# Changing a minibinder against a Gemmata protein

The target is a carboxypeptidase regulatory-like domain-containing protein from Gemmata.

Target sequence: MGHRFSGPLRRALGLLLLASLGPLASGCGGGDAVEVKKVTGRVTYKGEPLGGALVMFKPKGGSRVASGTTNPDGSFELVTSGATRNGAMPGDYDVLISKVVEVDAKGNVVEPAKQEYSPTARQERTKQKSVIPEKYNNPKAPLLSATVTDKGNTFTFELTD

Starting binder sequence: SEYKRHKQEFIKMMAEMAKKLIDRVKEEKKTGGPLAGVSLDQLYYALIKFMQRQLPAFDRAMQ

Predicted starting complex, target first:
């Protein structure tokens, strides 16, 4: 019956399970805790708060990726994988910002589906469109940067066309 | 606040998956493995787009 479980696939699944359980086993306060500093900020586009955007702090060096989403007032707070507190590791980052919305065939924005709504037309006629210029999420030519230090990590990003 | 906490946890989960993939690619660039030819810039681009696309789906699932 060994042929029912191909060796490479079974080992890959086993390694994934062990990898996913490893952070939980280390989460009881071991020396592997990732130290972060609180990072907050605000994003505007053409002078208006940009809500619902994804903000990614892409490390330039040995840091980890930090990410967050903006609230309707444009404010955000970052989180980092492996950290027990919200924040980002100290270091230099390129900052990438992305926001997409769904649009119908005429280009009108379709409201996100909510409970009890029937969004069937959305699946057949909607496309995703970037709300801000794509230059703000281009990692090969980043326009925005930030340096996370011991304190005072509050950043404002004013996006334009 | 329960919605905000769950959303932050979802973003953190996606960031963990992204970190594992980035680390795998970086390691294979050192060792010459199958992923050594993957552009890190293109990988970051794909990851930010992927993560942004999951936010509406998360919002619907929190119904």
């Amino acid at each position: 019956m060994g042929h029912r479980f191909s060796g490479p696939l079974r080992r890959a699944l086993g390694l994934l399970l062990l990898a996913s359980l490893g952070p939980l086993a280390s989460g009881c306060g071991g020396g592997d805790a990732v130290e972060v500093k609180k990072v907050t900020g605000r994003v505007t586009y053409k002078g208006e708060p940009l809500g619902g955007a994804l903000v990614m702090f892409k490390p330039k060096g040995g840091s980890r990726v930090a990410s967050g989403t903006t609230n309707p007032d444009g404010s955000f707070e970052l989180v980092t994988s492996g950290a027990t507190r919200n924040g980002a590791m100290p270091g230099d980052y390129d900052v990438l910002i992305s926001k997409v919305v769904e649009v119908d065939a005429k280009g009108n924005v379709v409201e996100p589906a909510k409970q009890e709504y029937s969004p069937t037309a959305r699946q057949e006629r909607t496309k995703q469109k970037s709300v801000i210029p794509e230059k703000y999420n281009n990692p090969k030519a980043p326009l925005l940067s930030a340096t996370v230090t011991d304190k005072g990590n509050t950043f404002t990003f004013e996006l334009t066309d | 606040s329960e919605y905000k906490r769950h959303k932050q946890e979802f973003i953190k989960m996606m960031a963990e998956m992204a970190k594992k993939l980035i680390d795998r690619v970086k390691e294979e660039k050192k060792t010459g493995g199958p992923l050594a030819g993957v552009s890190l810039d293109q990988l970051y681009y794909a990851l930010i787009k992927f993560m942004q696309r999951q936010l509406p789906a998360f919002d619907r699932a929190m119904q």

All structures and binding effects described here are computed predictions, and none has been measured.

## Design 1: L55F

Before L55F goes on an order sheet, is it expected to hurt binding?

Result: Yes, predicted binding suffers badly. In the binder's second helix, L55 rests against target T69. With phenylalanine there, the binder has no reliable modelled placement, perhaps because the larger, rigid ring does not fit. The starting sequence remains the working design.

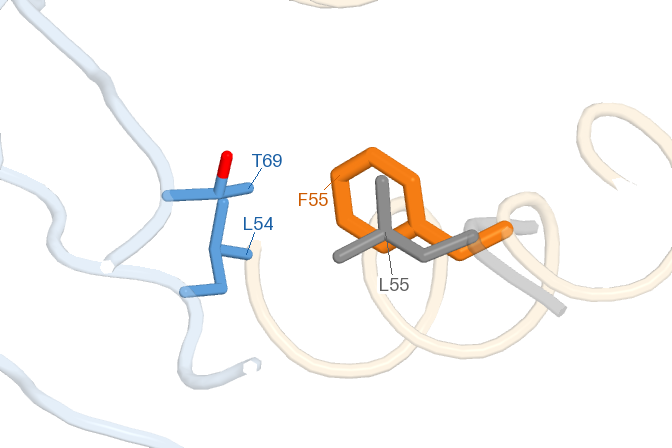
L55F overlaid on the earlier pose, with the old side chain in gray, the new one in orange, and target L54 and T69 in blue. In every panel, a dashed line is a polar contact in that particular model; the text follows the consensus of the predictions, so the two can differ.

## Design 2: S39D

Suppose the binder carries S39D. Does it become a poorer binder?

Result: No, it is predicted to be about as good as before. S39 lies in a binder loop and makes no lasting contact with the target. Aspartate forms a salt bridge with target K140, but surface charge pairs often gain little over contact with water, which may apply here. The change is not kept.

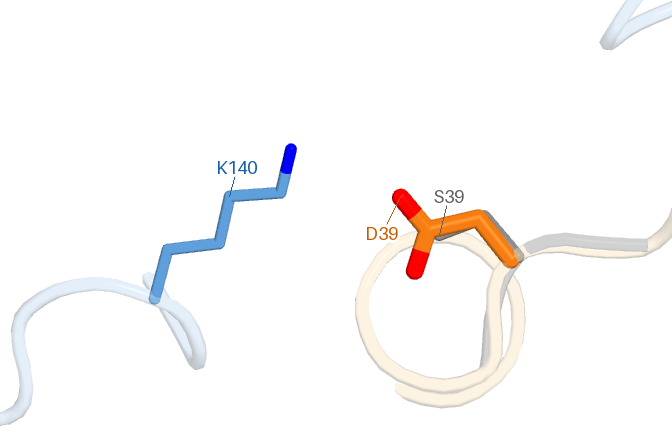
S39D beside target K140, with the old binder overlaid on the new pose.

## Design 3: I48L

Does the binder hold the target better with I48L?

Result: No, modelled binding is about the same. I48, in the binder's second helix, sits against target L54, M56, L96, S98 and N137. Leucine keeps all but L96, while binder K49 loses its salt bridge to target E134. This largely nonpolar patch seems to accept a differently branched side chain of the same size. The working design keeps I48.

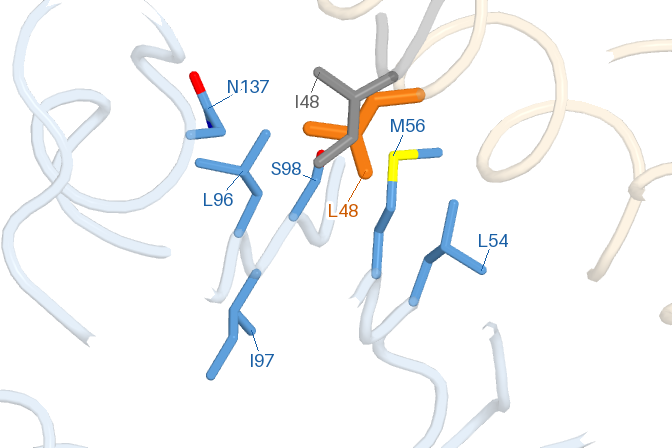
I48L among target L54, M56, L96, S98 and N137.

## Design 4: K7F

Is K7F likely to harm binding?

Result: Yes, it is predicted to be very harmful. K7, in the binder's first helix, only grazes target T69, yet replacing its flexible, charged chain with an aromatic ring leaves no trustworthy model of the complex. So slight a contact does not explain so large a loss. K7 stays.

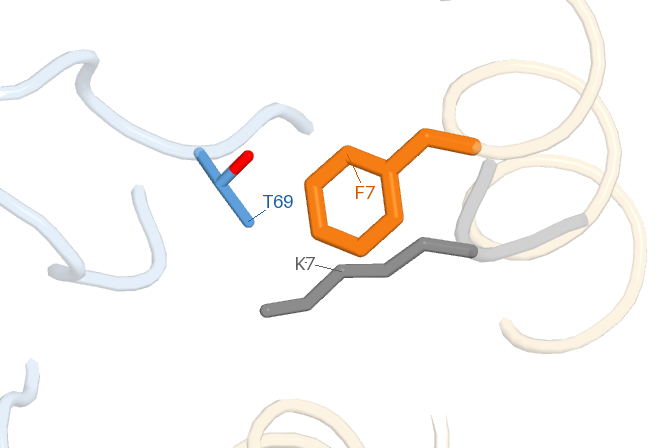
K7F near target T69.

## Design 5: Q52H

In what direction, if any, does Q52H move binding?

Result: Downward, according to the prediction. From the binder's second helix, Q52 hydrogen-bonds to the backbone of target L54 and lies against target L54, S98, K99 and V100. With histidine, the binder's position becomes uncertain. A stiff ring may be unable to match the reach and hydrogen bonding of glutamine. The change is dropped.

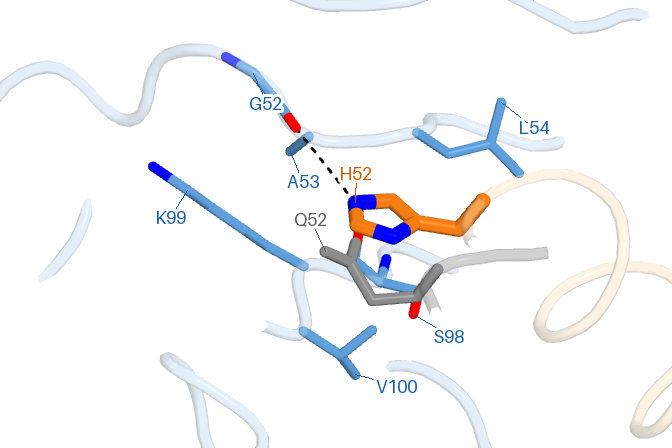
Q52H with target L54, S98, K99 and V100.

## Design 6: A15I and Q52M

Are A15I and Q52M together likely to reinforce the interaction?

Result: No, they are predicted to undermine it severely. Binder A15, in the first helix, just brushes target S81, while binder Q52 bonds to the backbone of target L54. Isoleucine adds branched bulk, methionine removes a polar amide, and no dependable bound arrangement emerges. Either change or both could be responsible, and neither is kept.

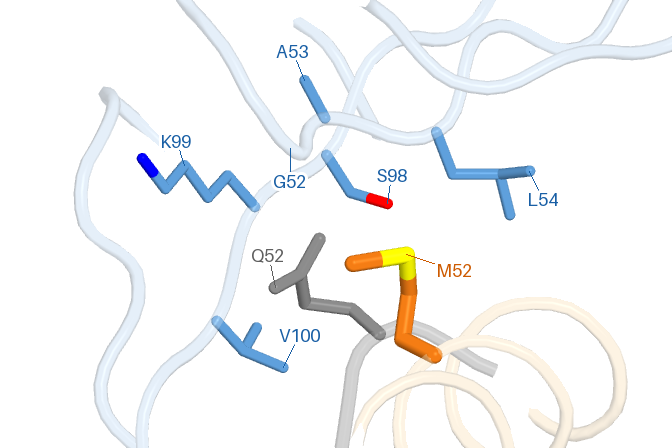
Q52M with target L54, S98, K99 and V100.

## Design 7: Y44L

Should anyone ordering Y44L expect it to hurt binding?

Result: Yes, computed binding suffers greatly. Y44, in the binder's second helix, lies against target K58, V65 and P139. The leucine variant cannot be placed with confidence. A broad ring probably spans these nonpolar surfaces, including the lysine's carbon chain, in a way that leucine cannot. Y44 stays.

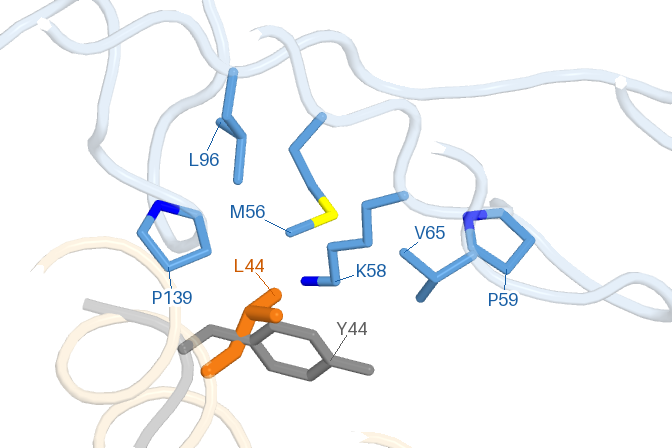
Y44L among target M56, K58, V65, L96 and P139.

## Design 8: Q52R

Suppose Q52R is present. Is this a poorer binder?

Result: Yes, a far poorer one in the prediction. Glutamine fits against target L54 and S98 through V100, whereas arginine yields no convincing bound structure. Arginine can donate hydrogen bonds, but its extra length and positive charge may be unwelcome beside target K99. The working design keeps Q52.

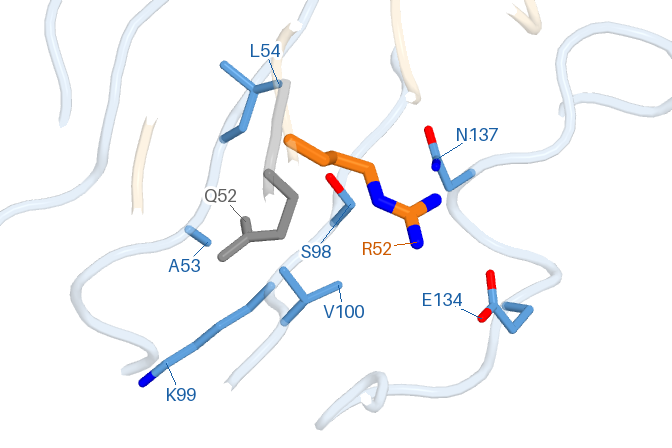
Q52R with target L54, S98, K99, V100, E134 and N137.

## Design 9: K12N

Does the binder bind better with K12N?

Result: No, predicted binding is much worse. K12, in the binder's first helix, lies along target V79 and hydrogen-bonds to the backbone of target A83. With asparagine, the model does not settle on a reliable complex. The side chain is plausibly too short to cover the valine and reach that backbone. The change is discarded.

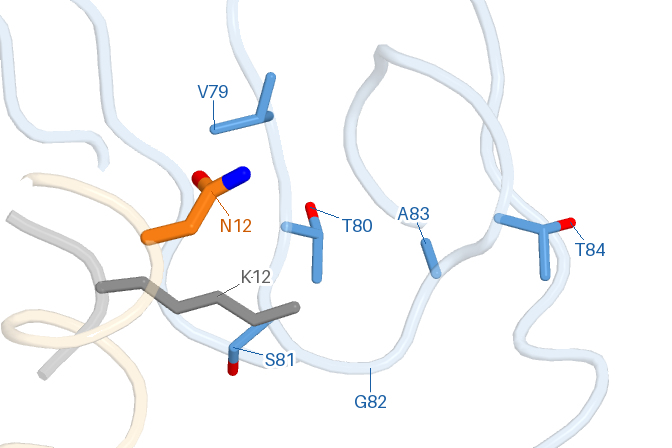
K12N beside target V79 through T84.

## Design 10: K12H

Is K12H likely to be harmful to binding?

Result: Yes, harm is predicted. Histidine only skims target V79, T80 and A83, giving up lysine's packing and backbone hydrogen bond. Elsewhere, binder Q52 loses its bond to the backbone of target L54. The ring appears to be a poor substitute for a long, flexible chain, and K12 stays.

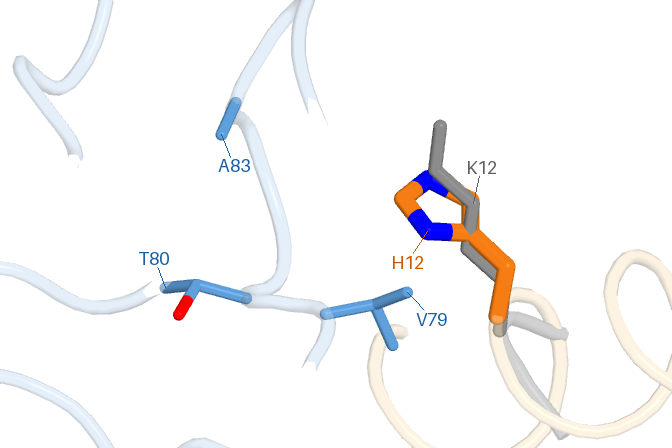
K12H near target V79, T80 and A83, with the old binder overlaid on the new pose.

## Design 11: I48F

Which way, if at all, does I48F shift binding?

Result: Modelled binding moves downward. Phenylalanine keeps isoleucine's partners and adds target I97, and binder Q52 gains a hydrogen bond to target S98. However, binder Y44 leaves target P139, binder K49 loses its salt bridge to target E134, and Q52 loses its bond to the target's L54 backbone. The extra bulk seems to be accommodated at the neighbours' expense. I48 stays.

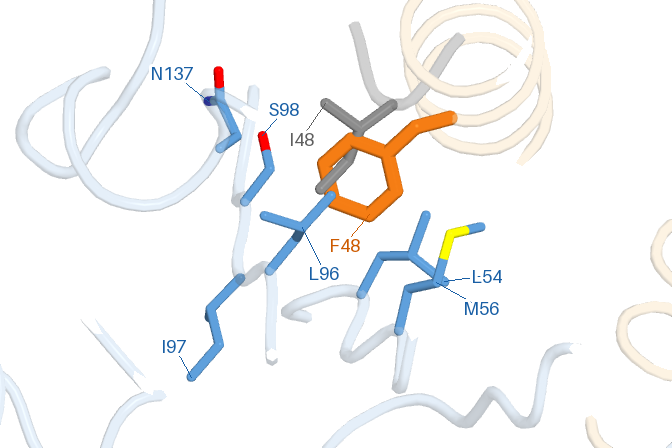
I48F among target L54, M56, L96, I97, S98 and N137.

## Design 12: K12E

Is the interaction likely to be reinforced by K12E?

Result: No, it is expected to weaken. Glutamate still rests on target V79, but the hydrogen bond to the backbone of target A83 disappears. A carboxylate cannot donate to a backbone carbonyl. Taken with asparagine and histidine, this suggests that the position needs both reach and a donor at its tip. The working design is unchanged.

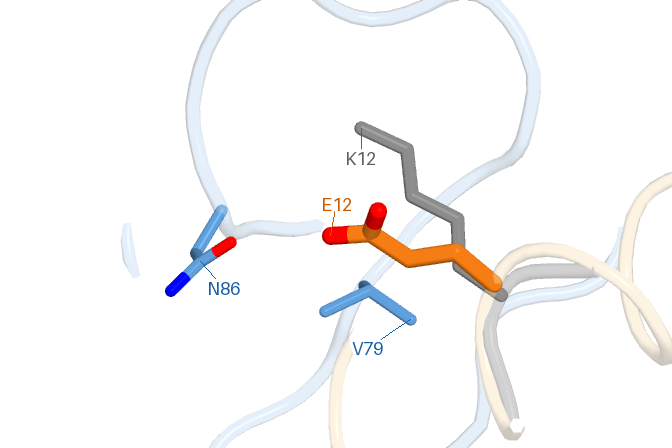
K12E near target V79 and N86, with the old binder overlaid on the new pose.

## Design 13: P56M

Before P56M is ordered, is there reason to think it hurts binding?

Result: No, it is predicted to help. P56, in the binder's second helix, has no consistent target partner. Methionine reaches target V100, V101, E102 and Q128, although binder Q52 loses its packing and backbone bond with target L54. The gain may come from the newly covered surface, from removing a proline that strains the helix, or from both. P56M enters the working design.

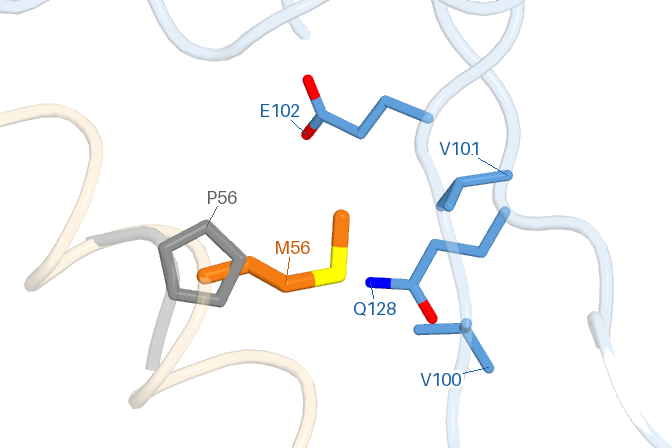
P56M with target V100, V101, E102 and Q128.

## Design 14: K26R and S39D

Suppose K26R and S39D are both added. Does the working design become a poorer binder?

Result: No, it is predicted to become a better one. In the binder's first helix, K26 scarcely meets target G62, whereas arginine hydrogen-bonds to that loop residue's backbone. In the binder's loop, D39 again pairs with target K140, where serine has no steady partner.

Binder E16 also gains a hydrogen bond to target S81, and binder K19 and I22 settle against target S63. Binder I11 and I48 lose contact with target T69 and N137, respectively. The neutral outcome of S39D in design 2 hints that arginine matters, but K26R is not tested alone. Both changes are carried forward.

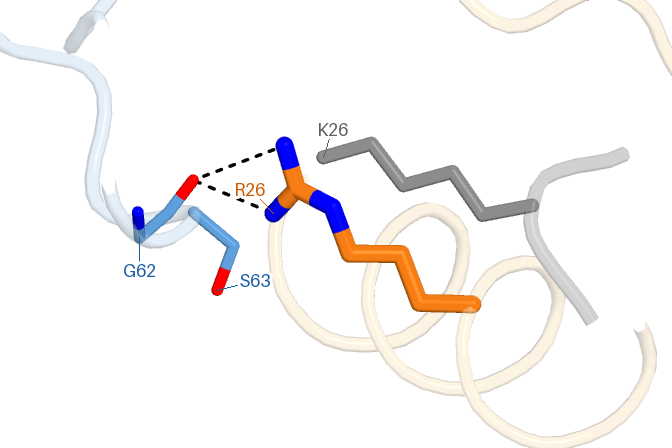
K26R beside target G62 and S63.

## Design 15: I11M

Does I11M make the binder bind better?

Result: No, computed binding is worse. I11, in the binder's first helix, contacts target S67, G68 and V79. Methionine keeps S67 and G68 but misses V79. Binder K12 also loses its bond to the backbone of target A83, and binder K19 leaves target S63. Compact, branched isoleucine may seat this helix better against the valine. I11 stays.

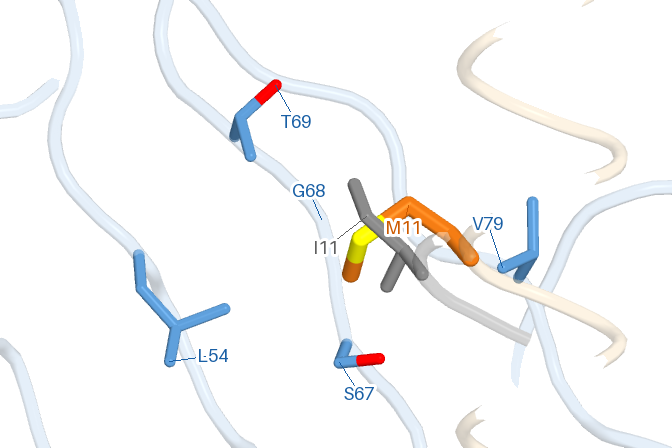
I11M with target L54, S67, G68, T69 and V79.

## Design 16: A15Q

Is A15Q likely to damage binding?

Result: No, a benefit is predicted. Alanine, in the binder's first helix, makes only glancing contact with target V65 and S81. Glutamine hydrogen-bonds to the backbones of target V65, V79 and S81, bonds to target S67, and fits against target V65 and T80. Its amide both donates and accepts hydrogen bonds, which probably suits polar groups that alanine cannot reach.

Along the same helix, K4 gains a salt bridge to target E77, K7 a hydrogen bond to target T69, and K12 contact with target T80. Binder I11 loses its packing with target S67 and G68, as does binder E16 with target S81. A15Q joins the working design.

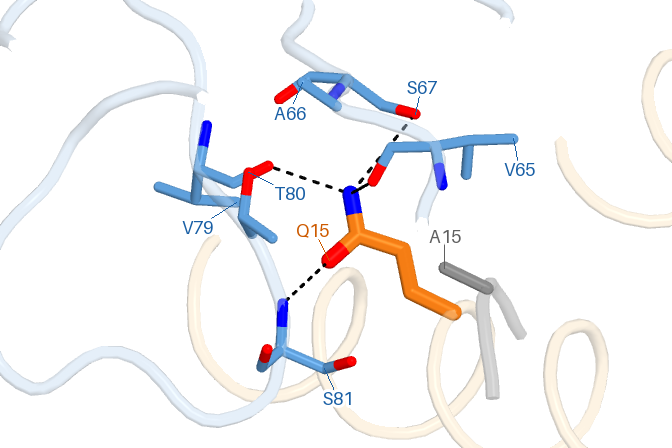
A15Q among target V65, S67, V79, T80 and S81.

## Design 17: K49T and R60L

In what direction, if any, do K49T and R60L move binding?

Result: In neither direction, as predicted binding stays roughly level. Both changes remove salt bridges from the binder's second helix. K49 pairs with target E134, while threonine only brushes target N137. R60 pairs with target E102 and touches target P112, while leucine keeps just P112.

The binder also shifts. Its Y45 gains contact with target N137, its Q15 loses the backbone bond to target V65, and its M17 and Y44 leave target A19 and V65, respectively. The salt bridges may be worth little, or opposing effects may cancel. Neither change is kept.

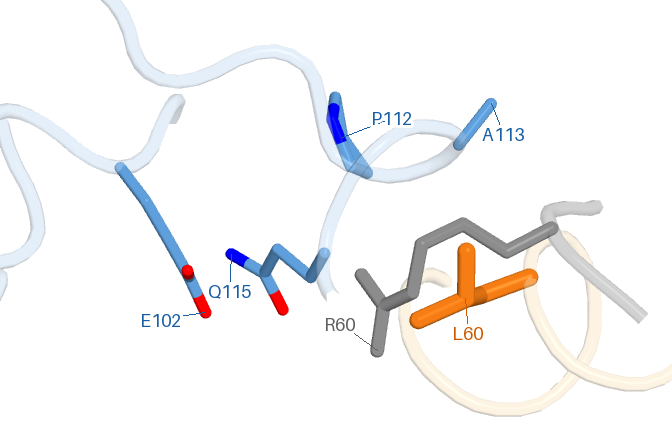
R60L near target E102, P112, A113 and Q115.

## Design 18: Q15E

Is Q15E likely to strengthen the interaction?

Result: No, it is predicted to leave it much as it is. Glutamate retains packing with target V65 and hydrogen bonds to target S67 and the S81 backbone. It gives up the target's T80 contact and V65 and V79 backbone bonds, but adds a bond to the S67 backbone. Binder I11 regains target S67, while binder Y44 loses target V65. A similarly shaped polar side chain apparently finds a comparable arrangement. Q15 stays.

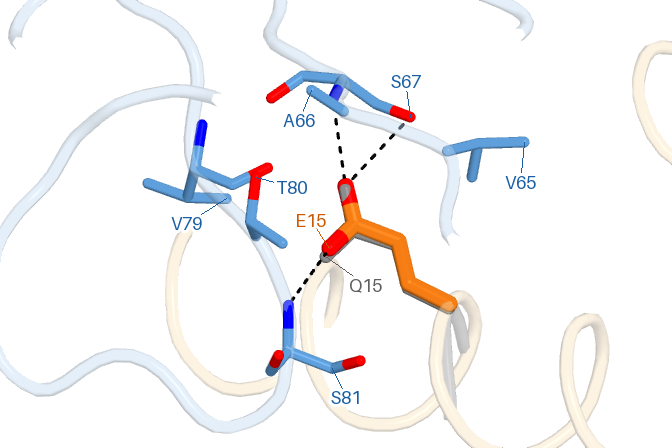
Q15E among target V65, S67, V79, T80 and S81.

## Design 19: K19L and I22P

If K19L and I22P go on the order sheet together, is binding expected to suffer?

Result: Yes, predicted binding falls steeply. In the binder's first helix, K19 lies against target S63 and R64, despite sharing R64's positive charge, and I22 touches target S63. Leucine removes the like-charge pairing and meets target V65 instead, while proline makes no lasting contact.

The binder shifts, bringing its M51 onto target L54. Its K7 loses the bond to target T69, its K12 the contact with target T80, and its Q15 the backbone bond to target V65. Proline may well distort the helix, but the two changes cannot be judged separately. Both are dropped.

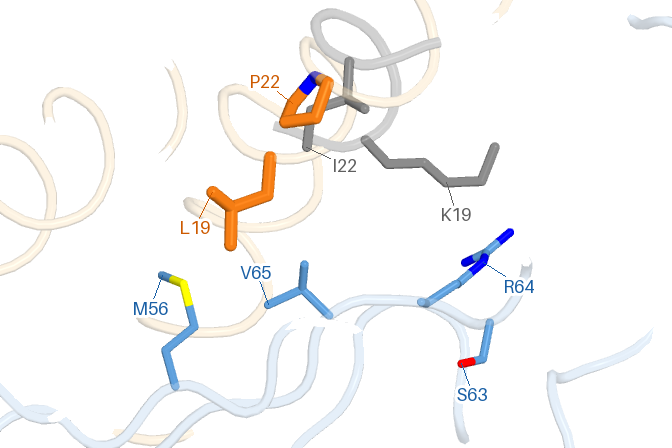
K19L and I22P with target M56, S63, R64 and V65.

## The resulting binder

The best overall is design 16, which carries A15Q, K26R, S39D and P56M. It is predicted to bind far better than the starting sequence, and its interface is modelled with confidence.

Final binder sequence: SEYKRHKQEFIKMMQEMAKKLIDRVREEKKTGGPLAGVDLDQLYYALIKFMQRQLMAFDRAMQ

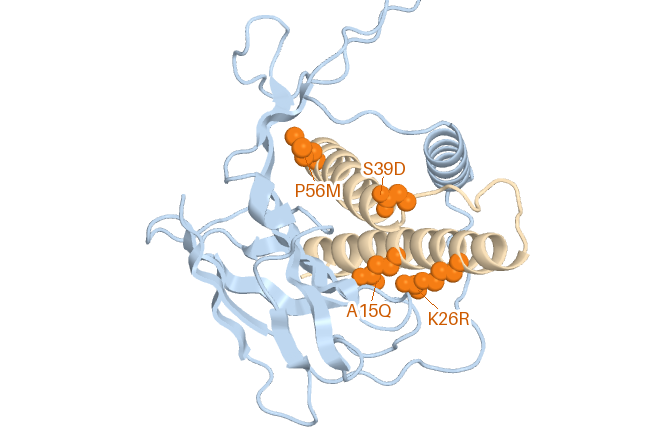
The whole final complex, with the target in pale blue, the binder in pale orange and the side chains that differ from the start as orange spheres.

## What this target wants from a binder

Along the binder's first helix, the predictions favor polar side chains long enough to reach the target's backbone. K12 reaches target A83, and Q15 fills the polar site around target V65, S67, V79 and S81, where glutamate does about as well. Beside them, branched I11 is preferred to methionine against target V79. R26 reaches target G62 and is favored in combination with loop residue D39, whose salt bridge brings no clear gain alone.

Along the binder's second helix, the predictions favor a close match in shape. That means aromatic Y44 against target K58, V65 and P139, isoleucine or leucine at 48 against target M56, and glutamine at 52 beside target S98 through V100. Methionine at 56 extends the interface to target V101 and E102. Nonpolar binder residues, including M17, L21, V38, L43 and F50, also cover the target's N-terminal helix in the model, though no change tests them directly.

The predictions argue against phenylalanine at binder positions 7, 48 and 55, leucine at 44, histidine or arginine at 52, and asparagine, histidine or glutamate at 12. They also disfavor A15I paired with Q52M, and K19L paired with a helix proline at 22. Overall, they favor reaching unused target surface and backbone groups with side chains that leave the binder's helices and its main packing intact.